Designing a minibinder for an archaeal phosphoesterase

The binder covers a surface of this phosphoesterase, from an unclassified archaeon, where helices and loops place a hydrophobic patch among charged and polar side chains. All structures and binding outcomes here come from computation, with no laboratory measurement.

Target sequence: MLLGIIADTHDNLGAIDAALEIFRDQGVELVIHAGDLISPFAAAKFSDYQGRFKAVFGNNDGERRGLSKVVQGFEGEINDFVEFEVGGRKIAVYHGTLAGVERSLVESGRYSVVVCGHSHTPEVKYVGETQLINPGEACGYLTGKKTLVLLDTLRMVAETLEF

Starting binder, 63 residues: SLEDEIRAEFLRIAREIMPDNGEAEYEEYFQYALFDINVMEIEDMDEIREYIIKFLNRMRRNQ

The two are predicted to dock like this:
Amino acid sequence: MLLGIIADTHDNLGAIDAALEIFRDQGVELVIHAGDLISPFAAAKFSDYQGRFKAVFGNNDGERRGLSKVVQGFEGEINDFVEFEVGGRKIAVYHGTLAGVERSLVESGRYSVVVCGHSHTPEVKYVGETQLINPGEACGYLTGKKTLVLLDTLRMVAETLEF
Amino acid sequence: SLEDEIRAEFLRIAREIMPDNGEAEYEEYFQYALFDINVMEIEDMDEIREYIIKFLNRMRRNQ
Repeated sequence: MLLGIIADTHDNLGAIDAALEIFRDQGVELVIHAGDLISPFAAAKFSDYQGRFKAVFGNNDGERRGLSKVVQGFEGEINDFVEFEVGGRKIAVYHGTLAGVERSLVESGRYSVVVCGHSHTPEVKYVGETQLINPGEACGYLTGKKTLVLLDTLRMVAETLEF
Repeated sequence: SLEDEIRAEFLRIAREIMPDNGEAEYEEYFQYALFDINVMEIEDMDEIREYIIKFLNRMRRNQ
């Protein structure tokens, strides 16, 4: 399955639109948003991924009830922590606000993939058998670079794309 | 109507906060803010105004 992984969009609607175009063009089947959306209208942009959207709250996601209402309205999932399986691969999603929690998830050995955000810096690496994926920031406001990750869960190949 | 009041207040504040934008952009931003106000079921005009100001300040910083 091809996953589209994005984080730290920070209401940059143009960046969200550009990322969604890439996801459509590449045939992404499920989108993971690792937090800092921020507004309900930004979450609504992902509605074409009805039933195929997994998200977590970031430290800047203050409109939690509005975000939950929108995401649940298109059959997505949003919570402080999300875990699920794709093709026998166990995936955890956590924004990364608490570094100790992120480290514990990665070092646990329970997951094939841990997806995080928060740092705005893209990173893909293995810690033991767990692949840690940070897609960087989609918004570009902190680093000047807009990035996302495509993950092929059959091959376990992650590709960071700048856009 | 309440939507008409929200629109009038939104446009008034948008012209102050984002004077370099055009009316078409204000209307586009209004639709996003209205979506949020409706989703969150905010009905008090003082609370609506606070959200409008927060929303528009965020859009300005993103420019």

Each design mutates the binder's parent sequence, meaning the best one so far, and is compared with it.

1. Problem: Binder Phe35, in helix 2, rests on target Phe41, Ala44 and Val70. Is F35Y predicted to weaken or strengthen the grip? Solution: Neither, it is essentially unchanged. Tyrosine keeps Phe41 and Ala44 but loses Val70, and its hydroxyl apparently adds nothing. The parent stays.

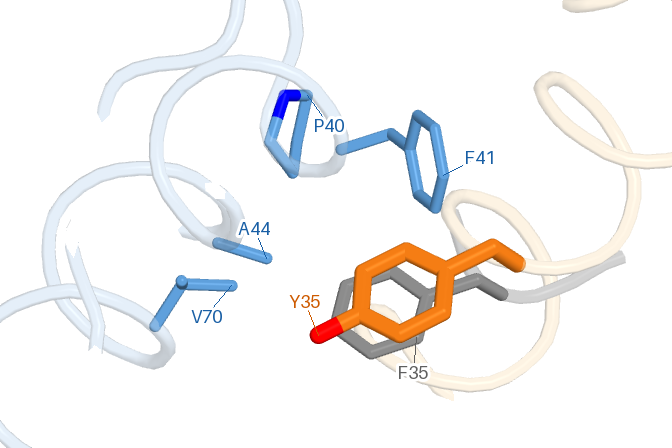
F35Y (old side chain gray, new orange) beside target Pro40, Phe41, Ala44 and Val70 (blue). The close-ups each come from a single predicted structure, whose polar contacts are dashed; the description keeps to bonds found in a majority of the models.

2. Problem: Binder Met40, in helix 2, lies against target Glu63. Does M40Q hurt or help predicted binding? Solution: It hurts. Glutamine reaches Glu63 and Gly66, but binder Lys54 loses its salt bridge to Glu63. A polar amide may suit this spot less than methionine's greasy chain.

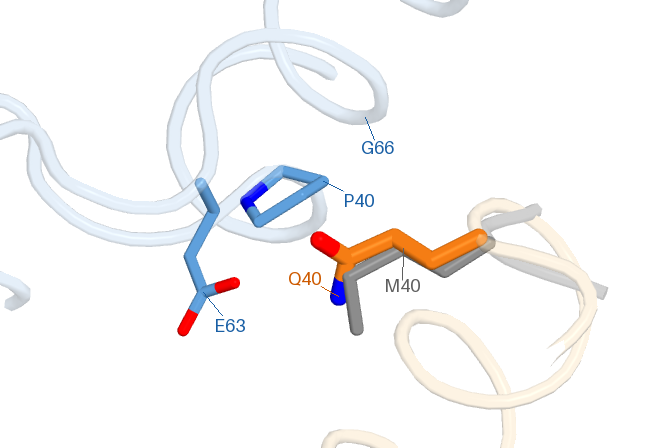
M40Q with target Pro40, Glu63 and Gly66.

3. Problem: Binder Asp36, in helix 2, sits against target Pro40 and Phe41 and hydrogen-bonds to the Phe41 backbone. Is D36M a predicted upgrade? Solution: No, it's a large downgrade. The binder can no longer be placed reliably. Methionine cannot replace the carboxylate's hydrogen bond, which probably anchors the helix.

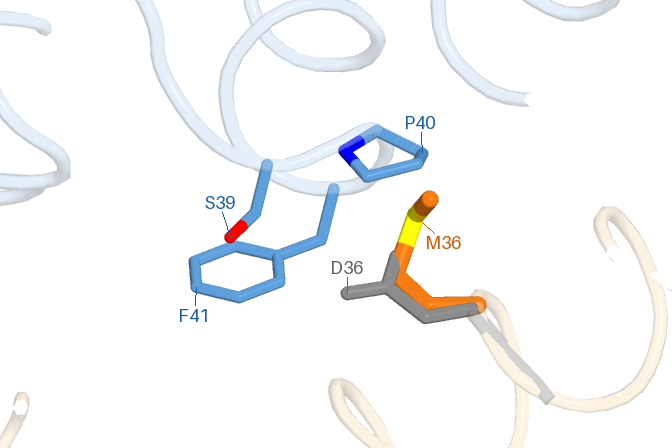
D36M, overlaid on the parent's pose, with target Ser39, Pro40 and Phe41.

4. Problem: Binder Lys54, in helix 3, forms a salt bridge with target Glu63. Is modelled binding tighter or looser after K54R? Solution: Tighter. Arginine keeps the bridge, while binder Arg58 also pairs with Glu63 and binder Glu47 with target Arg65. The longer reach and broad guanidinium group may engage the carboxylate better. K54R joins the parent sequence.

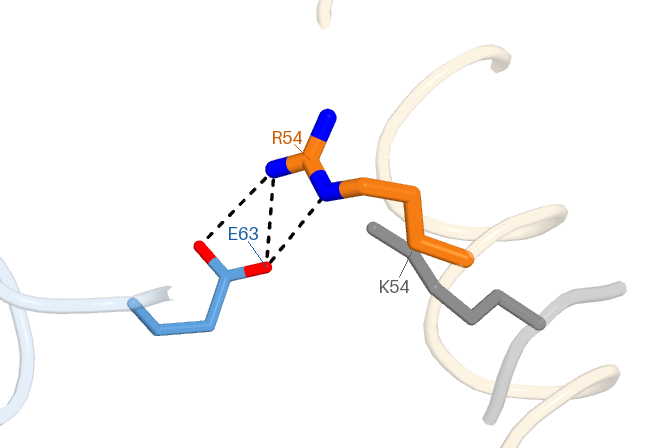
K54R with target Glu63.

5. Problem: Binder Arg58, in helix 3, forms salt bridges with target Asp11 and Glu63 and hydrogen-bonds to target Ser39. Does R58F weaken or strengthen the computed grip? Solution: It weakens it greatly. Phenylalanine merely leans on Asp11, and several other contacts loosen. The likely cause is an uncharged ring facing an acidic site.

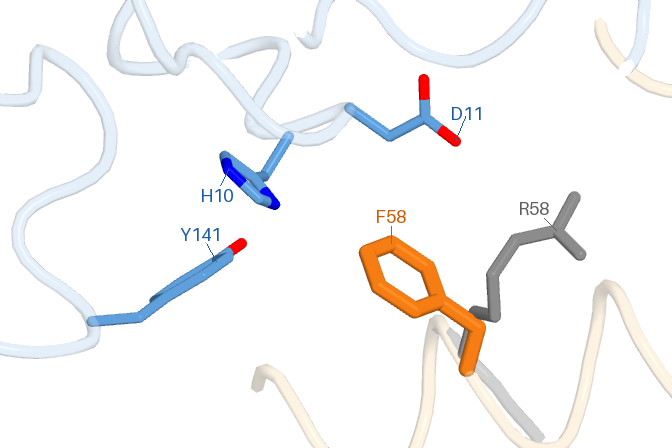
R58F, with the parent overlaid on the new pose, near target His10, Asp11 and Tyr141.

6. Problem: Binder Met40 now lies against target Gly66. Say whether M40L hurts or helps predicted binding. Solution: It hurts. Leucine touches target Glu63 and makes a backbone hydrogen bond to target Arg65, but the salt bridges gained in design 4 disappear. Since glutamine also falls short, the site may prefer a chain that is both flexible and nonpolar.

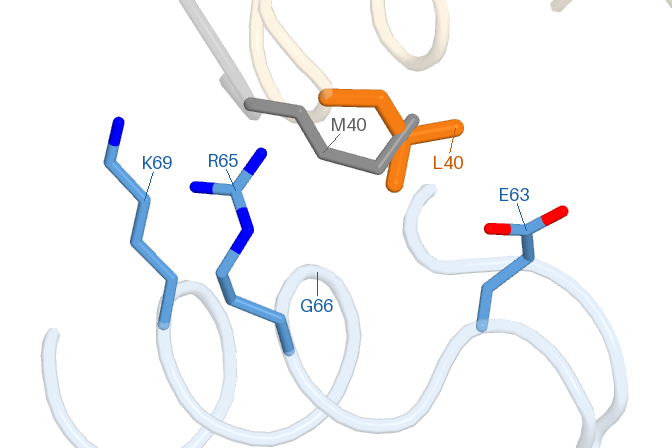
M40L with target Glu63, Arg65, Gly66 and Lys69.

7. Problem: Binder Glu41, in the loop after helix 2, only grazes target Lys69 in this parent. Is E41K a predicted upgrade? Solution: No, it's a downgrade. The new lysine puts its positive charge near Lys69, presumably turning a weak attraction into repulsion.

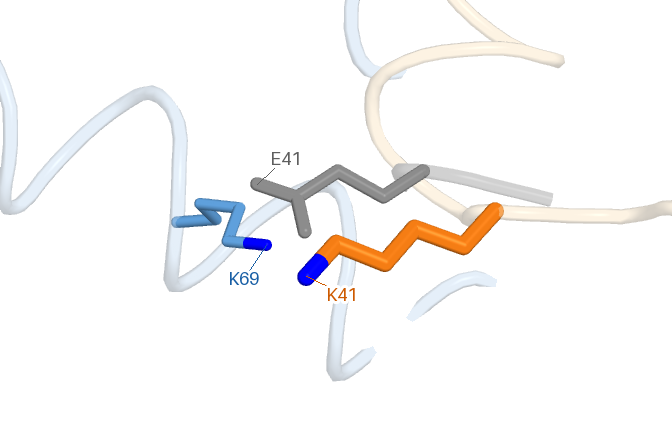
E41K with target Lys69.

8. Problem: Binder Ile42, in the same loop, just brushes target Arg65. Should we expect tighter or looser binding after I42V? Solution: Looser. Valine makes similarly slight contact, and binder Arg58 loses its bridge to target Glu63. The local contacts do not explain the decline.

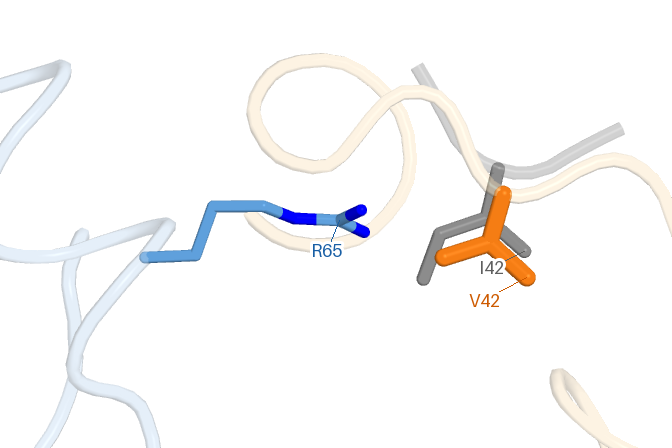
I42V with target Arg65.

9. Problem: Binder Phe35 still covers target Phe41, Ala44 and Val70. Does F35H weaken or strengthen the predicted grip? Solution: It weakens it. Histidine holds only Phe41, and the bridges gained in design 4 vanish. A smaller, more polar ring probably covers this hydrophobic patch poorly.

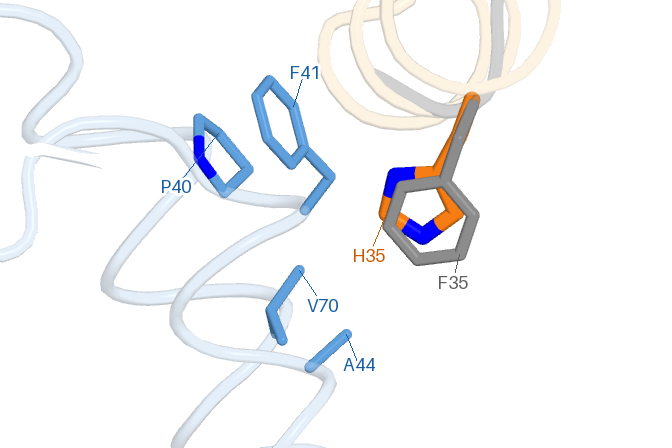
F35H with target Pro40, Phe41, Ala44 and Val70.

10. Problem: With Arg54 in the parent, binder Phe35 meets target Phe41, Ala44 and Val70 as before. Does F35Y hurt or help modelled binding here? Solution: It hurts. Tyrosine retains this packing, but the same bridges are lost. Taken with design 1, this suggests that a hydroxyl here is at best tolerated.

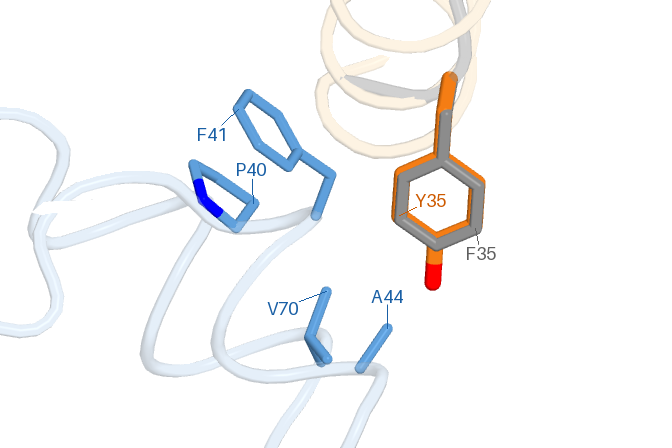
F35Y with target Pro40, Phe41, Ala44 and Val70.

11. Problem: Binder Arg58 engages target Asp11, Ser39 and Glu63. Is R58Y a predicted upgrade? Solution: No, it's a steep downgrade. Tyrosine rests on target Asp11 and Ile38 without arginine's salt bridges or hydrogen bond. A hydroxyl seems no substitute for positive charge.

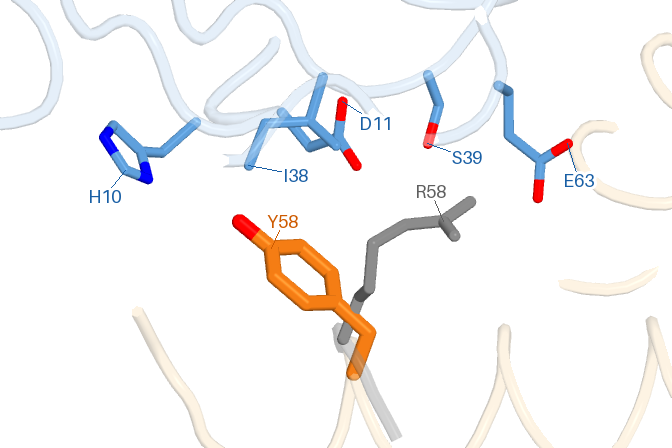
R58Y with target His10, Asp11, Ile38, Ser39 and Glu63.

12. Problem: Binder Phe55, in helix 3, presses against target Phe41. Is computed binding tighter or looser after F55L? Solution: Tighter, even though the bridges gained in design 4 are lost. Leucine keeps Phe41, while binder Met40 settles against target Glu63 and binder Arg58 against target Ile38. A smaller hydrophobic group may let the helix seat better. F55L is carried forward alongside K54R.

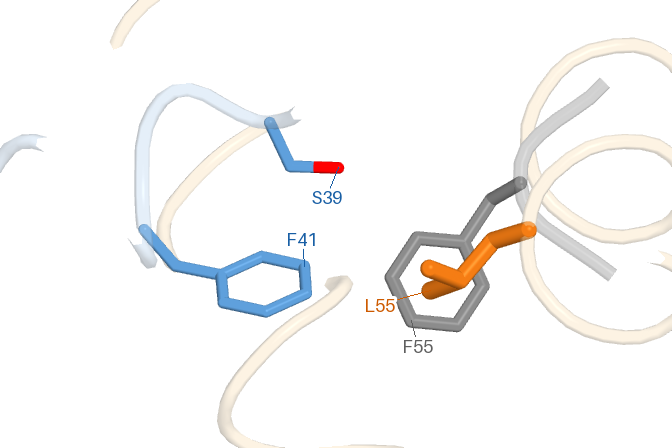
F55L with target Ser39 and Phe41.

13. Problem: Binder Leu55 now supplies that contact with target Phe41. Does L55A weaken or strengthen the expected grip? Solution: It weakens it. Alanine makes no lasting contact with the target, although binder Met59 now meets Phe41. Leucine appears to offer enough reach without excess bulk, whereas a methyl group falls short.

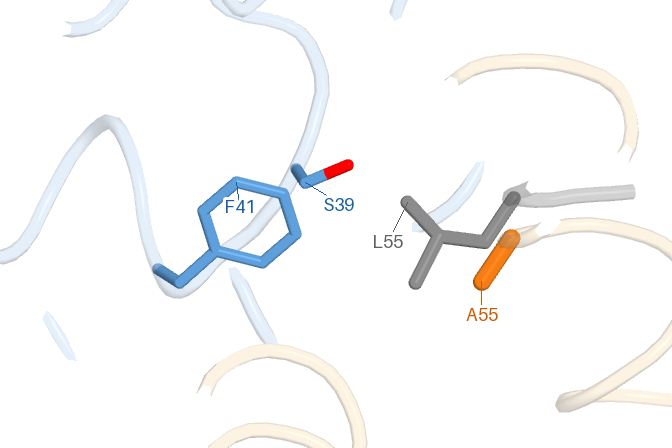
L55A with target Ser39 and Phe41.

14. Problem: Binder Tyr51, in helix 3, only skims target Phe41 and Glu63. Say whether Y51N hurts or helps predicted binding. Solution: It hurts badly. Asparagine faintly touches Glu63 alone, and binder Arg58 leaves target Ile38. These small changes hardly explain so large a drop, though the ring may support neighbouring binder side chains.

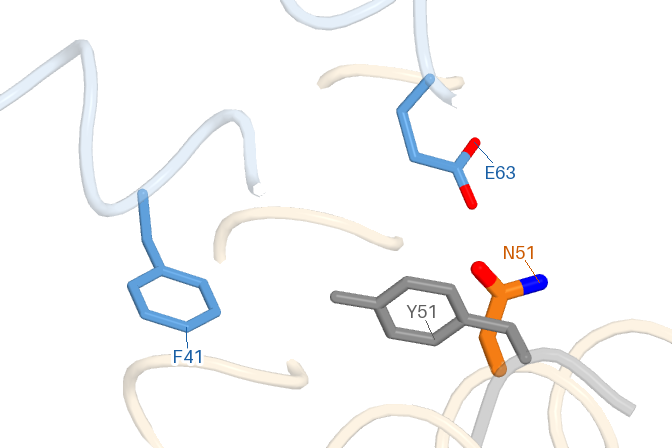
Y51N with target Phe41 and Glu63.

15. Problem: Binder Arg58 now pairs with target Asp11, lies on Ile38 and hydrogen-bonds to Ser39. Is R58M a predicted upgrade? Solution: No, it's a major downgrade. Methionine makes only glancing contact with target His10, Asp11 and Ile38. A long, flexible chain apparently achieves little without the charged, hydrogen-bonding tip.

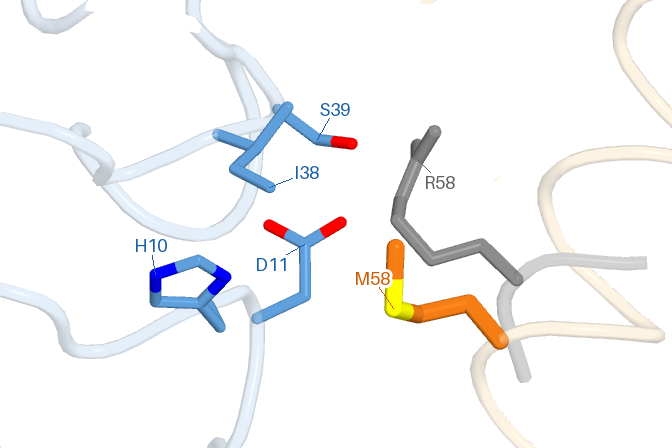
R58M with target His10, Asp11, Ile38 and Ser39.

16. Problem: Binder Tyr32, in helix 2, sits on target Leu13 and Phe41. Is predicted binding tighter or looser after Y32L? Solution: Tighter. Leucine keeps the same partners, so the contacts alone do not explain the gain. A compact, wholly nonpolar side chain may fit them better, and leucine also favors helices. Y32L joins K54R/F55L in the parent sequence.

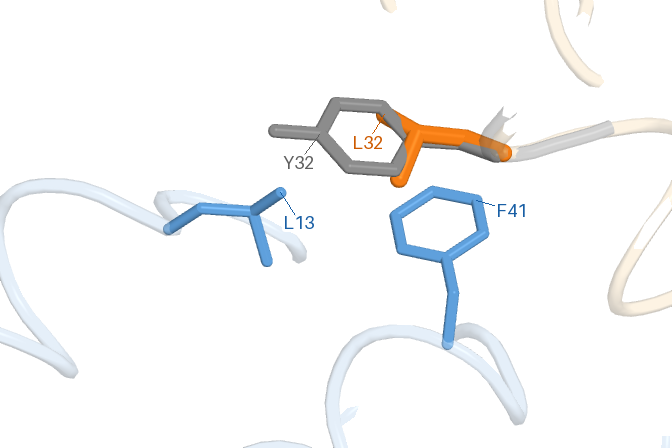
Y32L with target Leu13 and Phe41.

17. Problem: Binder Tyr51 now rests against target Glu63. Does Y51W weaken or strengthen the modelled grip? Solution: It weakens it sharply. Tryptophan still meets Glu63, leaving the cause unclear. With asparagine also faring poorly, the position may need tyrosine's particular size and shape.

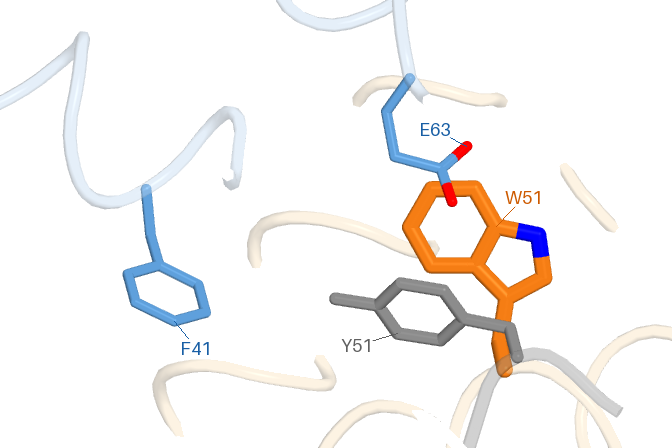
Y51W with target Phe41 and Glu63.

18. Problem: In this parent, binder Glu41 forms a full salt bridge with target Lys69. Does E41K hurt or help predicted binding? Solution: It hurts greatly. Like charges again sit close together. The penalty probably exceeds that of design 7 because an established salt bridge is also sacrificed.

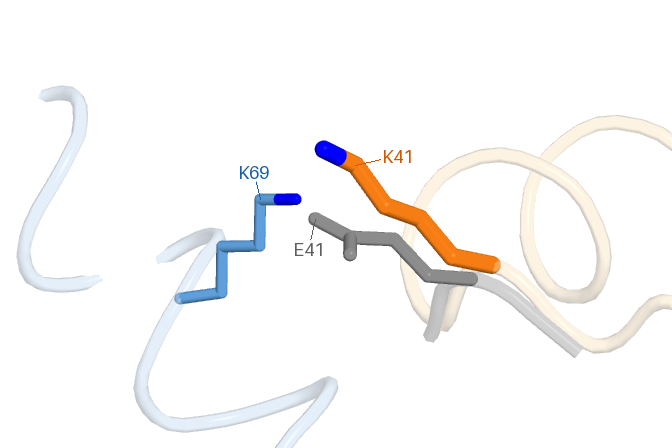
E41K with target Lys69.

19. Problem: Binder Arg58 still contacts target Asp11, Ile38 and Ser39. Is R58F a predicted upgrade on this parent? Solution: No, it's a severe downgrade. The ring lies against target Asp11 and Tyr141, and binder Tyr51 leaves target Glu63. As in design 5, packing seems unable to replace arginine's polar bonds.

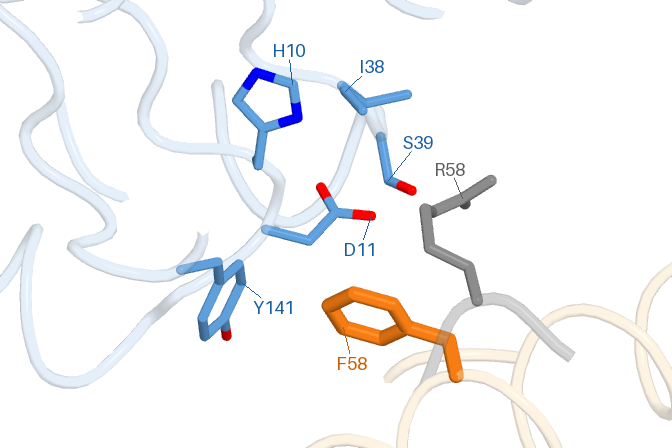
R58F with target His10, Asp11, Ile38, Ser39 and Tyr141.

The best binder overall is design 16, carrying Y32L/K54R/F55L. It is predicted to bind far better than the starting sequence, with a confidently modelled interface.

Final sequence: SLEDEIRAEFLRIAREIMPDNGEAEYEEYFQLALFDINVMEIEDMDEIREYIIRLLNRMRRNQ

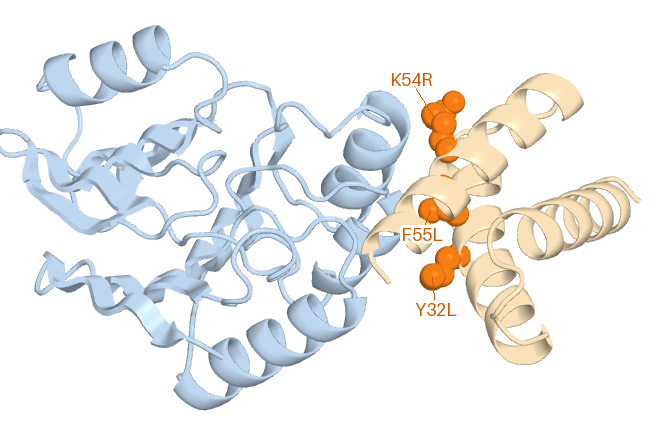
The final complex, target pale blue and binder pale orange, with the side chains of Y32L/K54R/F55L as orange spheres.

What does this target want from a binder? The predictions favor nonpolar side chains around target Phe41: leucine at binder positions 32 and 55, and phenylalanine at 35, which also covers target Ala44 and Val70. Binder Asp36 appears to anchor this patch through its hydrogen bond to the Phe41 backbone.

Around the patch, they favor complementary charges: binder Arg58 for target Asp11 and Ser39, binder Arg54 for target Glu63, and binder Glu41 for target Lys69. Binder Met40, Ile42 and Tyr51 outperform every replacement tried. Binder Val39 (against target Gly66, Lys69 and Val70) and Asn62 (against target His10 and Tyr141) complete the interface but remain untested.

The predictions argue most strongly against removing the binder's charge at 58, putting methionine at 36, placing lysine at 41, or exchanging Tyr51 for a much smaller or larger residue. They also disfavor a more polar ring at 35 and a side chain at 55 too short to reach the target.